The target is an EexN family lipoprotein from Flavobacteriales, possibly a single domain of it.

Target sequence: MKFKLFSIFALAIFATSSCSDPDAWDDEKKQVLIDKCDTEIYDCDCYVKTTVEAFPKAQDYNKTLENESANADAVEAYYQKLDGCMTE

Starting nanobody, numbered sequentially rather than by an antibody scheme: QVQLVESGGGLVQPGGSLRLSCVDSRSIGRAYLRNWYRQAPGKERELVAALSSGGKTKYADSVKGRFTISRDNAKNTVYLQMRDLKPEDTAVYYCNLKFLAHPDDSPWGQGTQVTVSS

This is the structural model for those sequences.
């Protein structure tokens, strides 16, 4: 479930929901990671934990992956950490 | 957009060998997983082999020791070397590349048929 469009409405008045903190790994952002996880290959709890440890600020995860060629070393290091979550 | 073409299938006798190829017609991507799947008639598609960016592999128990996944990045190609083929390996084989920055619209290709029969 993608909620990227809601950040603009989060600036509306009345706190219909909390404003999104781009650095926090809240439940919504973790659910996006779970939805990306290939359950046939990874332990997805491990996948989420490894991702949060590799990118303590959620905004850095998005920035790094949106620009993979400019961040090639960081992306490669992250992919290698995900190998520790492969099952079997 | 990712365009995958599988090839190398055919009819072989039990005990035979085939090497399947999967070519991405776009530029070299940094996939975090390179996977082979297969689907036999009347069965669900199943993972056969996975190859990570770091070189770690995973194989279905039914093919361990007989199949080897590998890649040639200069040719944008992923391979599945199949040896000691058995009738139960008969299926359409599909390749799939996974990218985290572009979540998932690698449509499945047409696949390549492998038939193992005497």
């Amino acid at each position: 479930m993608k909620f990227k469009l809601f950040s603009i409405f989060a600036l509306a008045i009345f706190a219909t929901s909390s404003c999104s903190d781009p650095d926090a790994w809240d439940d919504e952002k973790k659910q996006v990671l779970i939805d990306k996880c290939d359950t046939e290959i990874y332990d997805c709890d491990c996948y989420v934990k490894t991702t949060v440890e590799a990118f303590p600020k959620a905004q850095d995860y998005n920035k790094t992956l949106e620009n993979e060629s400019a961040n090639a070393d960081a992306v490669e290091a992250y992919y290698q950490k995900l190998d520790g979550c492969m099952t079997e | 957009q990712v365009q995958l073409v599988e090839s190398g299938g055919g009819l072989v006798q039990p005990g035979g060998s085939l090497r399947l190829s999967c070519v991405d017609s776009r530029s070299i991507g940094r996939a975090y997983l390179r996977n082979w799947y297969r689907q036999a008639p009347g069965k669900e598609r199943e993972l056969v082999a996975a190859l990570s960016s770091g070189g770690k592999t995973k194989y279905a128990d039914s093919v361990k020791g007989r199949f080897t996944i590998s890649r040639d990045n200069a040719k944008n190609t992923v391979y599945l070397q199949m040896r000691d083929l058995k009738p139960e390996d008969t299926a359409v084989y599909y390749c799939n590349l996974k990218f985290l920055a572009h979540p998932d619209d690698s449509p499945w290709g047409q696949g390549t048929q492998v038939t193992v029969s005497s």

All structures and effects on binding described here were computed, and none was measured in an experiment.

## Design 1: CDR1 and CDR2

L33→Y and S52→H were predicted to diminish binding sharply, so the starting nanobody remained the running best. Its L33 had packed against the target's I41 and Y42, while S52 hydrogen-bonded to target D83. The edited binder could not be placed reliably. Both new side chains were larger, so crowding was a plausible but unconfirmed cause.

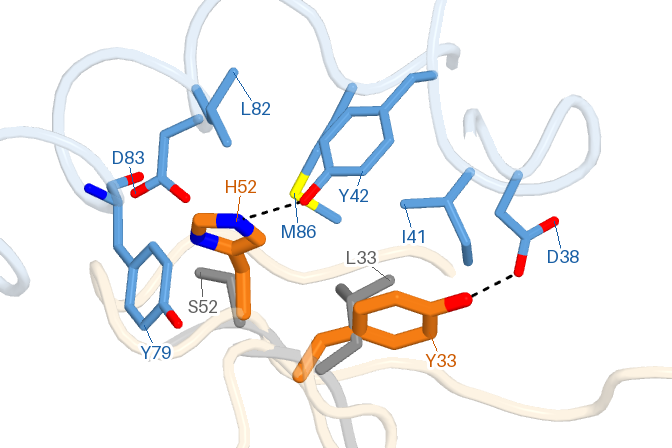
L33→Y and S52→H near target I41, Y42 and D83, with old side chains gray, new ones orange and target residues blue. Throughout, dashed lines are the polar contacts of just the one model drawn; the text follows the consensus of the predictions, so the two can differ.

## Design 2: CDR2

With A50→Y, S53→N and G54→R, the modelled interaction got much weaker. Originally, A50 lay against target I41, S53 hydrogen-bonded to target E76 and packed on Y79, and G54 grazed target Q80 and D83. Again no trustworthy pose emerged. This loop may have lacked room for the added bulk, but no single edit could be blamed.

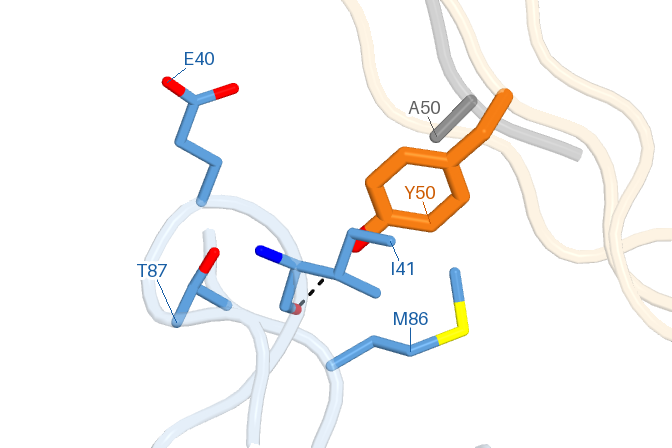
A50→Y with target E40, I41, M86 and T87.

## Design 3: all three CDRs

R30→N, K58→L and P103→E left the score essentially unchanged and were not kept. Position 30 exchanged a salt bridge with target E76 for packing and a backbone hydrogen bond with Y79. K58 had hydrogen-bonded to target T87 and the E40 backbone, whereas leucine packed on I41. Position 103 lost its faint touch on target K36. The new contacts may have offset the lost ones.

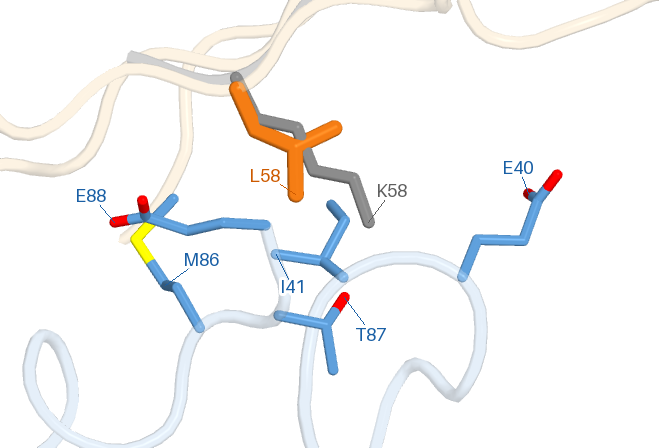
K58→L with target E40, I41 and T87.

## Design 4: CDR1 and CDR3

I28→L with L100→I was superior by the score and became the running best. Position 28 made no lasting contact either way. L100 had packed on target Y78 and Y79; isoleucine kept those, reached Y61 and L65, and formed a backbone hydrogen bond to target K36. Branching closer to the backbone may have suited this hydrophobic patch, although the edits were not tested separately.

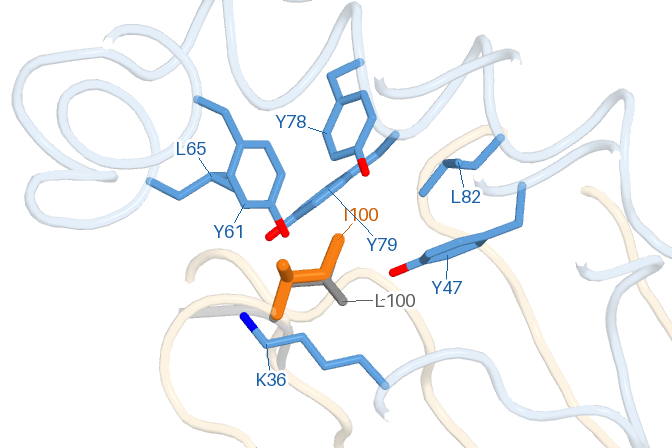
L100→I with target K36, Y61, L65, Y78 and Y79.

## Design 5: CDR2 and CDR3

S53→H, K56→R and I100→D were predicted to destabilize the complex severely. H53 preserved the hydrogen bond to target E76, and R56, like lysine, bonded to the target D83 backbone and packed on D83 and M86. D100 still touched target L65 and Y79 but lost Y61, Y78 and the bond to K36. Placing a carboxylate among hydrophobic side chains costs it hydration, which made this edit the likeliest culprit.

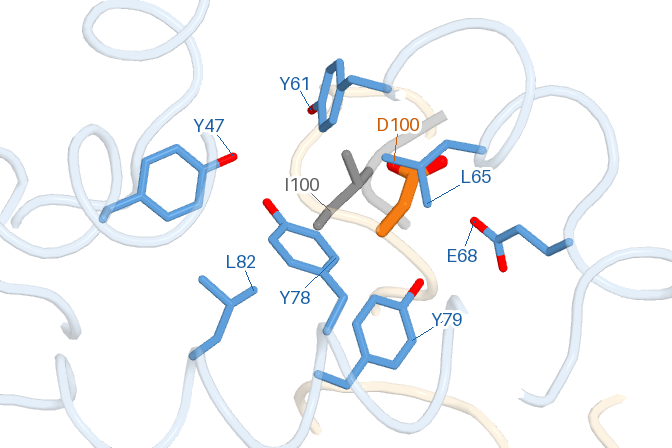
I100→D with target Y61, L65, Y78 and Y79.

## Design 6: CDR2

The predicted effect of S53→T and K56→E was negative. T53 stayed against target Y79 but lost serine's hydrogen bond to E76. E56 still packed on target D83 and M86, without lysine's bond to the D83 backbone. Glutamate cannot donate that bond, and its negative charge probably sat poorly beside the aspartate.

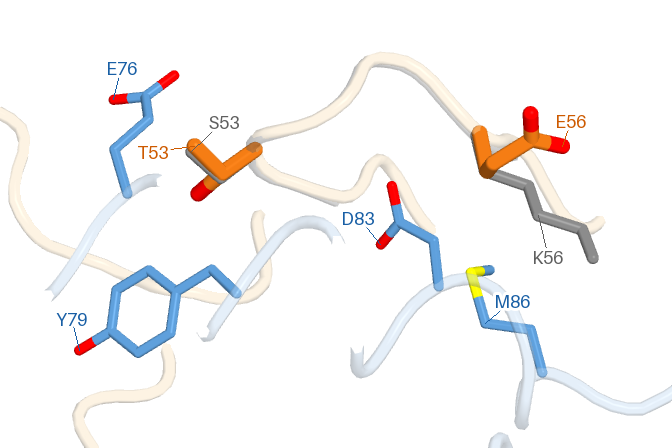
S53→T and K56→E with target E76, Y79, D83 and M86.

## Design 7: CDR2

A50→M and K58→G made no appreciable difference to predicted binding, and design 4 remained the running best. The pose shifted: M50 left target I41 and only brushed E88, while G58 had none of lysine's hydrogen bonds. The binder's L33 lost target Y42, and framework L47 lost E40 and I41. Possibly in compensation, binder Y32 hydrogen-bonded to target D38, and S52 packed on M86.

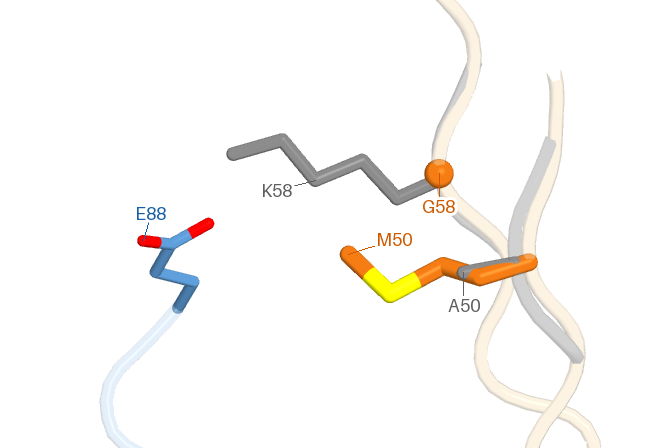
A50→M and K58→G near target E88, with the old binder laid onto the new pose.

## Design 8: CDR1 and CDR2

The combination of R30→N and K56→H was inferior by the score. In the running best, R30 packed on target E68 and made a backbone hydrogen bond with Y79, and asparagine did the same. H56 hydrogen-bonded to target D83 itself instead of its backbone, and binder I100 lost its bond to target K36. Since N30 had been tolerated in design 3, suspicion fell more on the shorter, stiffer histidine.

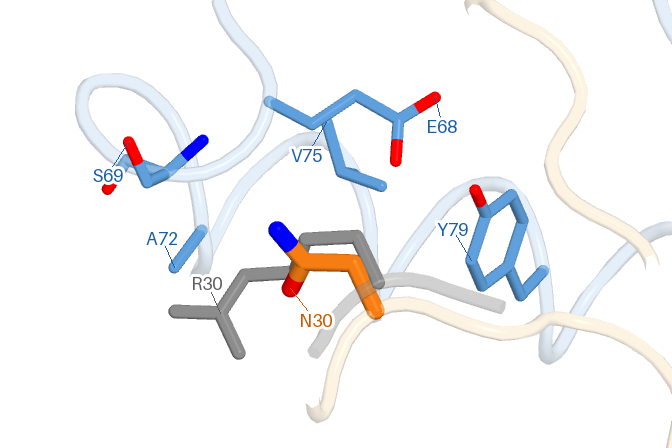
R30→N with target E68, S69 and Y79.

## Design 9: CDR1 and CDR2

L33→R and T57→N made the modelled interaction far weaker. R33 retained packing on target I41 and Y42, adding a salt bridge to D38 and a hydrogen bond to Y42. Position 57 merely skimmed target M86 before and after. However, binder Y32 lost its packing on target Y42 and Y79, and R30 lost its bond to Y79. Arginine may have gained its contacts at the expense of the rest of CDR1.

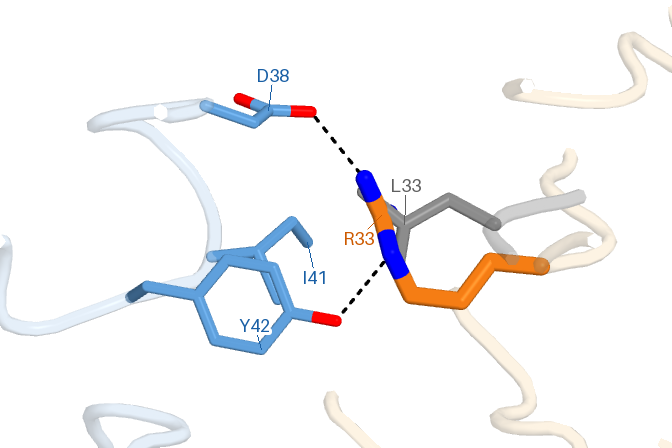
L33→R with target D38, I41 and Y42.

## Design 10: CDR1 and CDR3

A31→L, K98→R and F99→D were predicted to boost binding, giving a new running best. Alanine had scarcely reached target Y79, but L31 packed along the helix bearing A72, V75, E76 and Y79. R98 kept the salt bridge to target D38 and added a hydrogen bond to the K36 backbone. Unlike the unengaged phenylalanine, D99 hydrogen-bonded to target Y79, despite the like charge of E68 nearby.

Binder L28 also settled on target E68 and S69, while Y32 lost its packing on the target tyrosines. With so much changing, the gain could not be assigned to one edit.

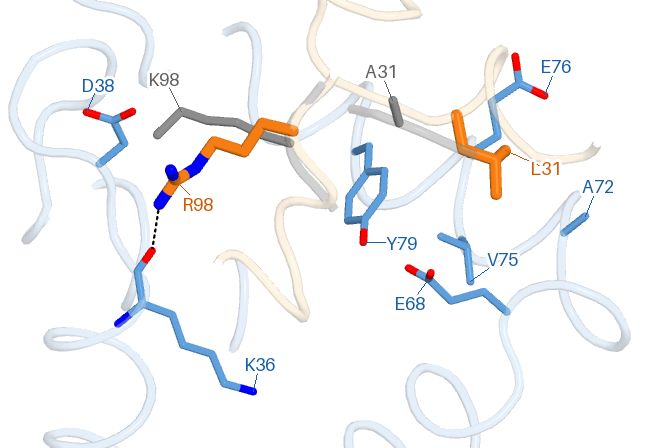
A31→L and K98→R with target K36, D38, A72, V75, E76 and Y79, with the old binder laid onto the new pose.

## Design 11: CDR1 and CDR2

For L33→F and G55→K, the predicted effect was negative. F33 kept target I41 and Y42 and also reached M86, while K55 lost glycine's marginal contact with target D83. Binder H102 lost a hydrogen bond to the target L65 backbone. Every larger residue tried at 33 had come in a poorer design, hinting at limited room, though losing a flexible glycine could also have mattered.

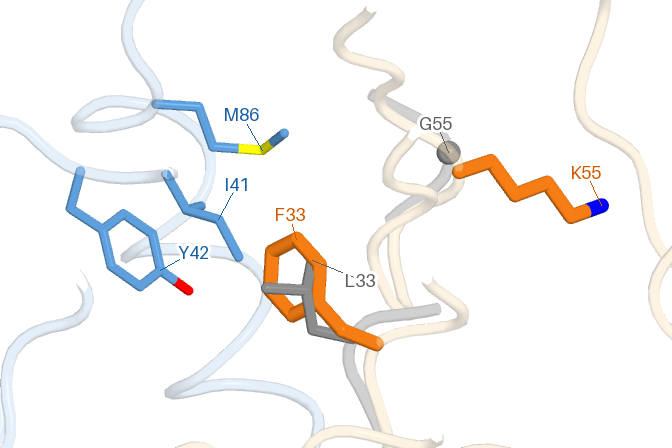
L33→F and G55→K with target I41, Y42 and M86.

## Design 12: CDR1 and CDR2

Y32→L, S53→F and K56→T were predicted to destabilize the complex. Position 32, by now only grazing target E68, lost even that. F53 packed on target Y79 and Q80, which serine had only brushed, but binder L31 lost Y79. T56 kept target M86 and gave up D83, probably because it was too short to reach as lysine did.

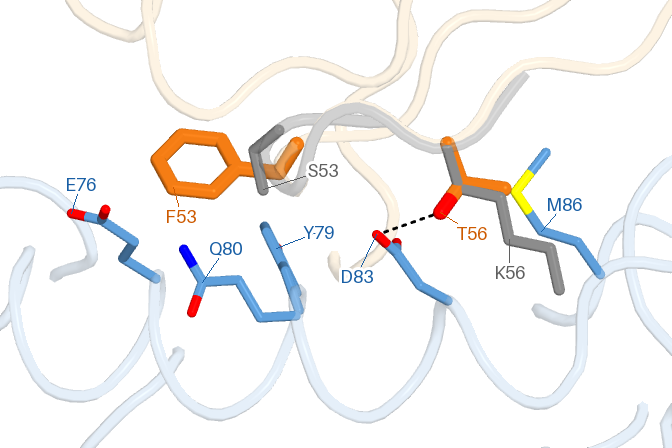
S53→F and K56→T with target Y79, Q80, D83 and M86.

## Design 13: CDR1

With G29→F and R34→K, the modelled interaction got stronger, and this became the running best. Neither position held a stable target contact before or after. Binder H102 traded its hydrogen bond to the target L65 backbone for one to E68, and binder L33 lost target Y42. These changes did not clearly explain the gain; an indirect effect on loop shape was possible.

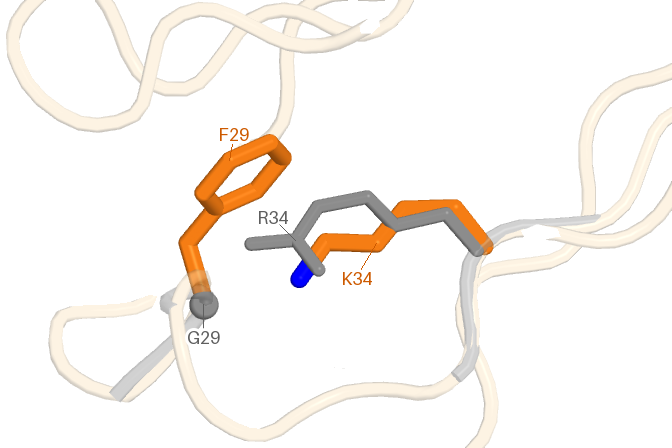
G29→F and R34→K, with no target residue close enough to be drawn.

## Design 14: CDR1

R30→M with N35→I was neither superior nor inferior by the score, and was not carried forward. R30 had been forming salt bridges with target D73 and E76, which methionine lost. I35 packed on target I41, where asparagine had made only glancing contact, while binder L47 lost I41. Either the salt bridges contributed little or new packing made up for them.

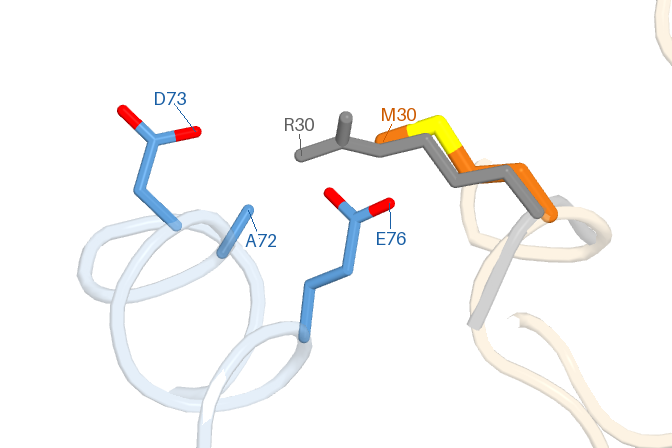
R30→M with target A72, D73 and E76.

## Design 15: CDR2 and CDR3

G54→N, K56→Y and P103→E were predicted to diminish binding greatly. N54 gained packing on target Q80. Y56 lay against target D83 and M86 without lysine's backbone hydrogen bond, and E103 largely lost proline's packing on target K36. E103 had been tolerated in design 3, albeit when proline made little contact, so the CDR2 edits seemed the likelier cause.

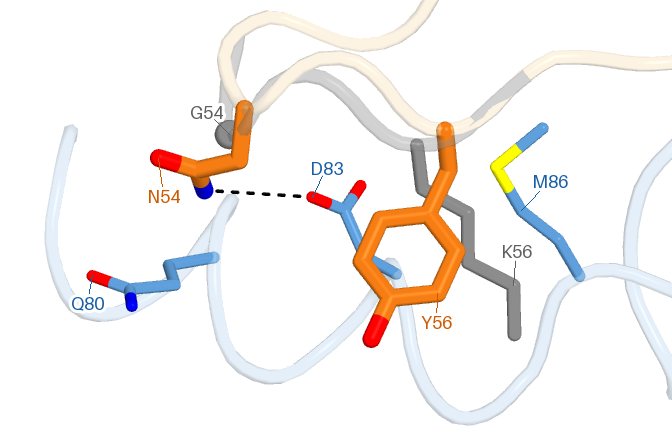
G54→N and K56→Y with target Q80, D83 and M86.

## Design 16: all three CDRs

R30→G, G55→Y and P103→L weakened the modelled interaction. G30 lost the salt bridges to target D73 and E76, and neighboring L31 lost target A72. Y55 found no partner, while L103 packed on target K36 as proline had. Design 14 had shed the same salt bridges without a net penalty, so altered loop flexibility from exchanging glycines and proline may have contributed.

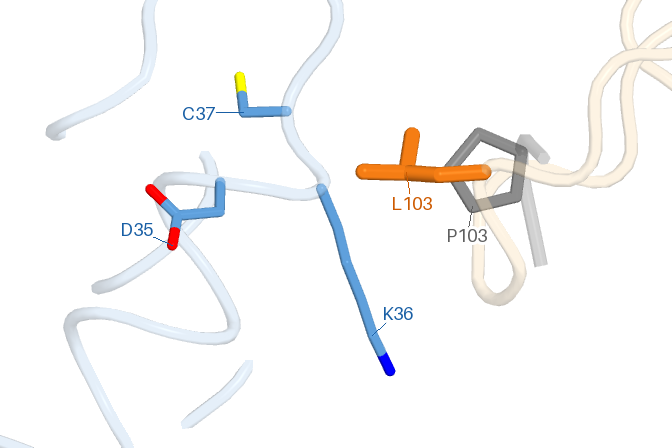
P103→L with target D35, K36 and C37.

## Design 17: CDR3

The predicted effect of R98→K and I100→P was neutral, leaving design 13 as the running best. Lysine maintained the salt bridge with target D38, suggesting that either positive side chain served. I100 by this stage packed only on target Y79; proline, also nonpolar, kept that contact and added a backbone hydrogen bond with target Y47.

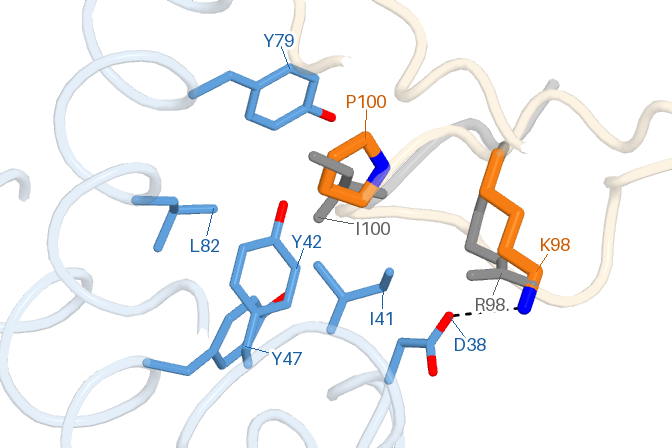
R98→K and I100→P with target D38, Y47 and Y79.

## Design 18: CDR1 and CDR3

L31→A and R98→K left predicted binding about level and were not adopted. A31 kept target E76 and Y79 but lost A72 and V75, with binder L28 taking over A72. K98 again paired with target D38. Reversing these two edits from design 10 cost little, which pointed indirectly to F99→D as the source of that gain, although the edits of design 13 were now present too.

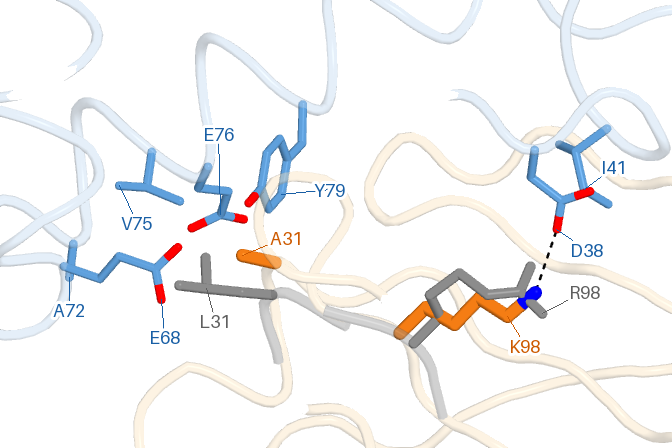
L31→A and R98→K with target D38, A72, V75, E76 and Y79.

## Design 19: CDR2

S52→G and K58→G were predicted neither to stabilize nor to destabilize the complex, and were not kept. G52 lost serine's hydrogen bond to target D83, and G58 lost lysine's bonds to target T87 and the E40 backbone. Binder K56 also lost its bond to the D83 backbone. New packing by binder R30, L33 and S53, on target E76, Y42 and Y79 respectively, may have compensated.

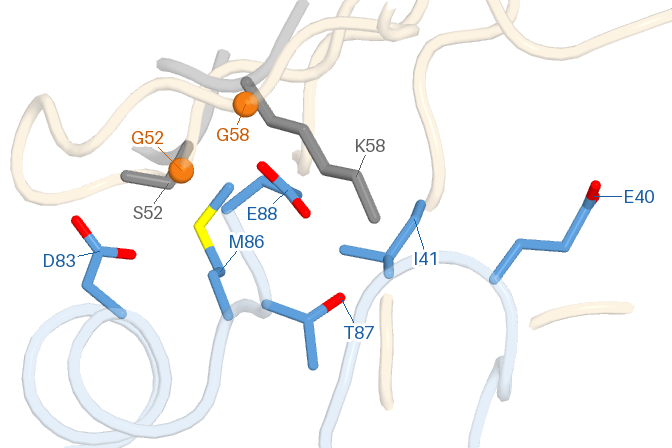
S52→G and K58→G with target E40, D83, M86 and T87.

## The overall best and what the predictions favor

Design 13 was the overall best, far superior to the start by the score and with a confidently predicted interface. It carried I28→L, G29→F, A31→L, R34→K, K98→R, F99→D and L100→I.

Final sequence: QVQLVESGGGLVQPGGSLRLSCVDSRSLFRLYLKNWYRQAPGKERELVAALSSGGKTKYADSVKGRFTISRDNAKNTVYLQMRDLKPEDTAVYYCNLRDIAHPDDSPWGQGTQVTVSS

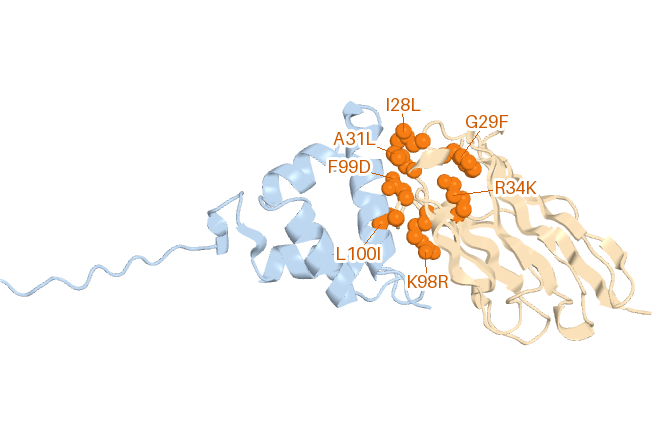
The whole final complex, with the target pale blue, the binder pale orange and side chains that differ from the start as orange spheres.

The predictions favored a binder gathered around target Y79, with nonpolar side chains at binder positions 31 and 100 and a hydrogen-bonding aspartate at 99. Leucine or alanine served at 31, and isoleucine or proline at 100. Around this center, binder L28 and H102 met target E68, A101 and P103 met K36, and L33 and L47 covered I41. F29 and K34 were favored as a pair without direct contact.

On this acidic target, the predictions also favored lysine or arginine at binder position 98, facing D38, and lysine at 56, against D83 and M86. Every replacement of K56, even arginine, came in an inferior design, though always alongside other edits. The polar contacts of binder R30, S52 and K58 appeared more negotiable.

The changes to avoid, judging from these combined edits, were a carboxylate at binder position 100, anything larger than leucine at 33, and added bulk at 52 to 55. Extra contacts from a bigger side chain did not by themselves mean stronger predicted binding.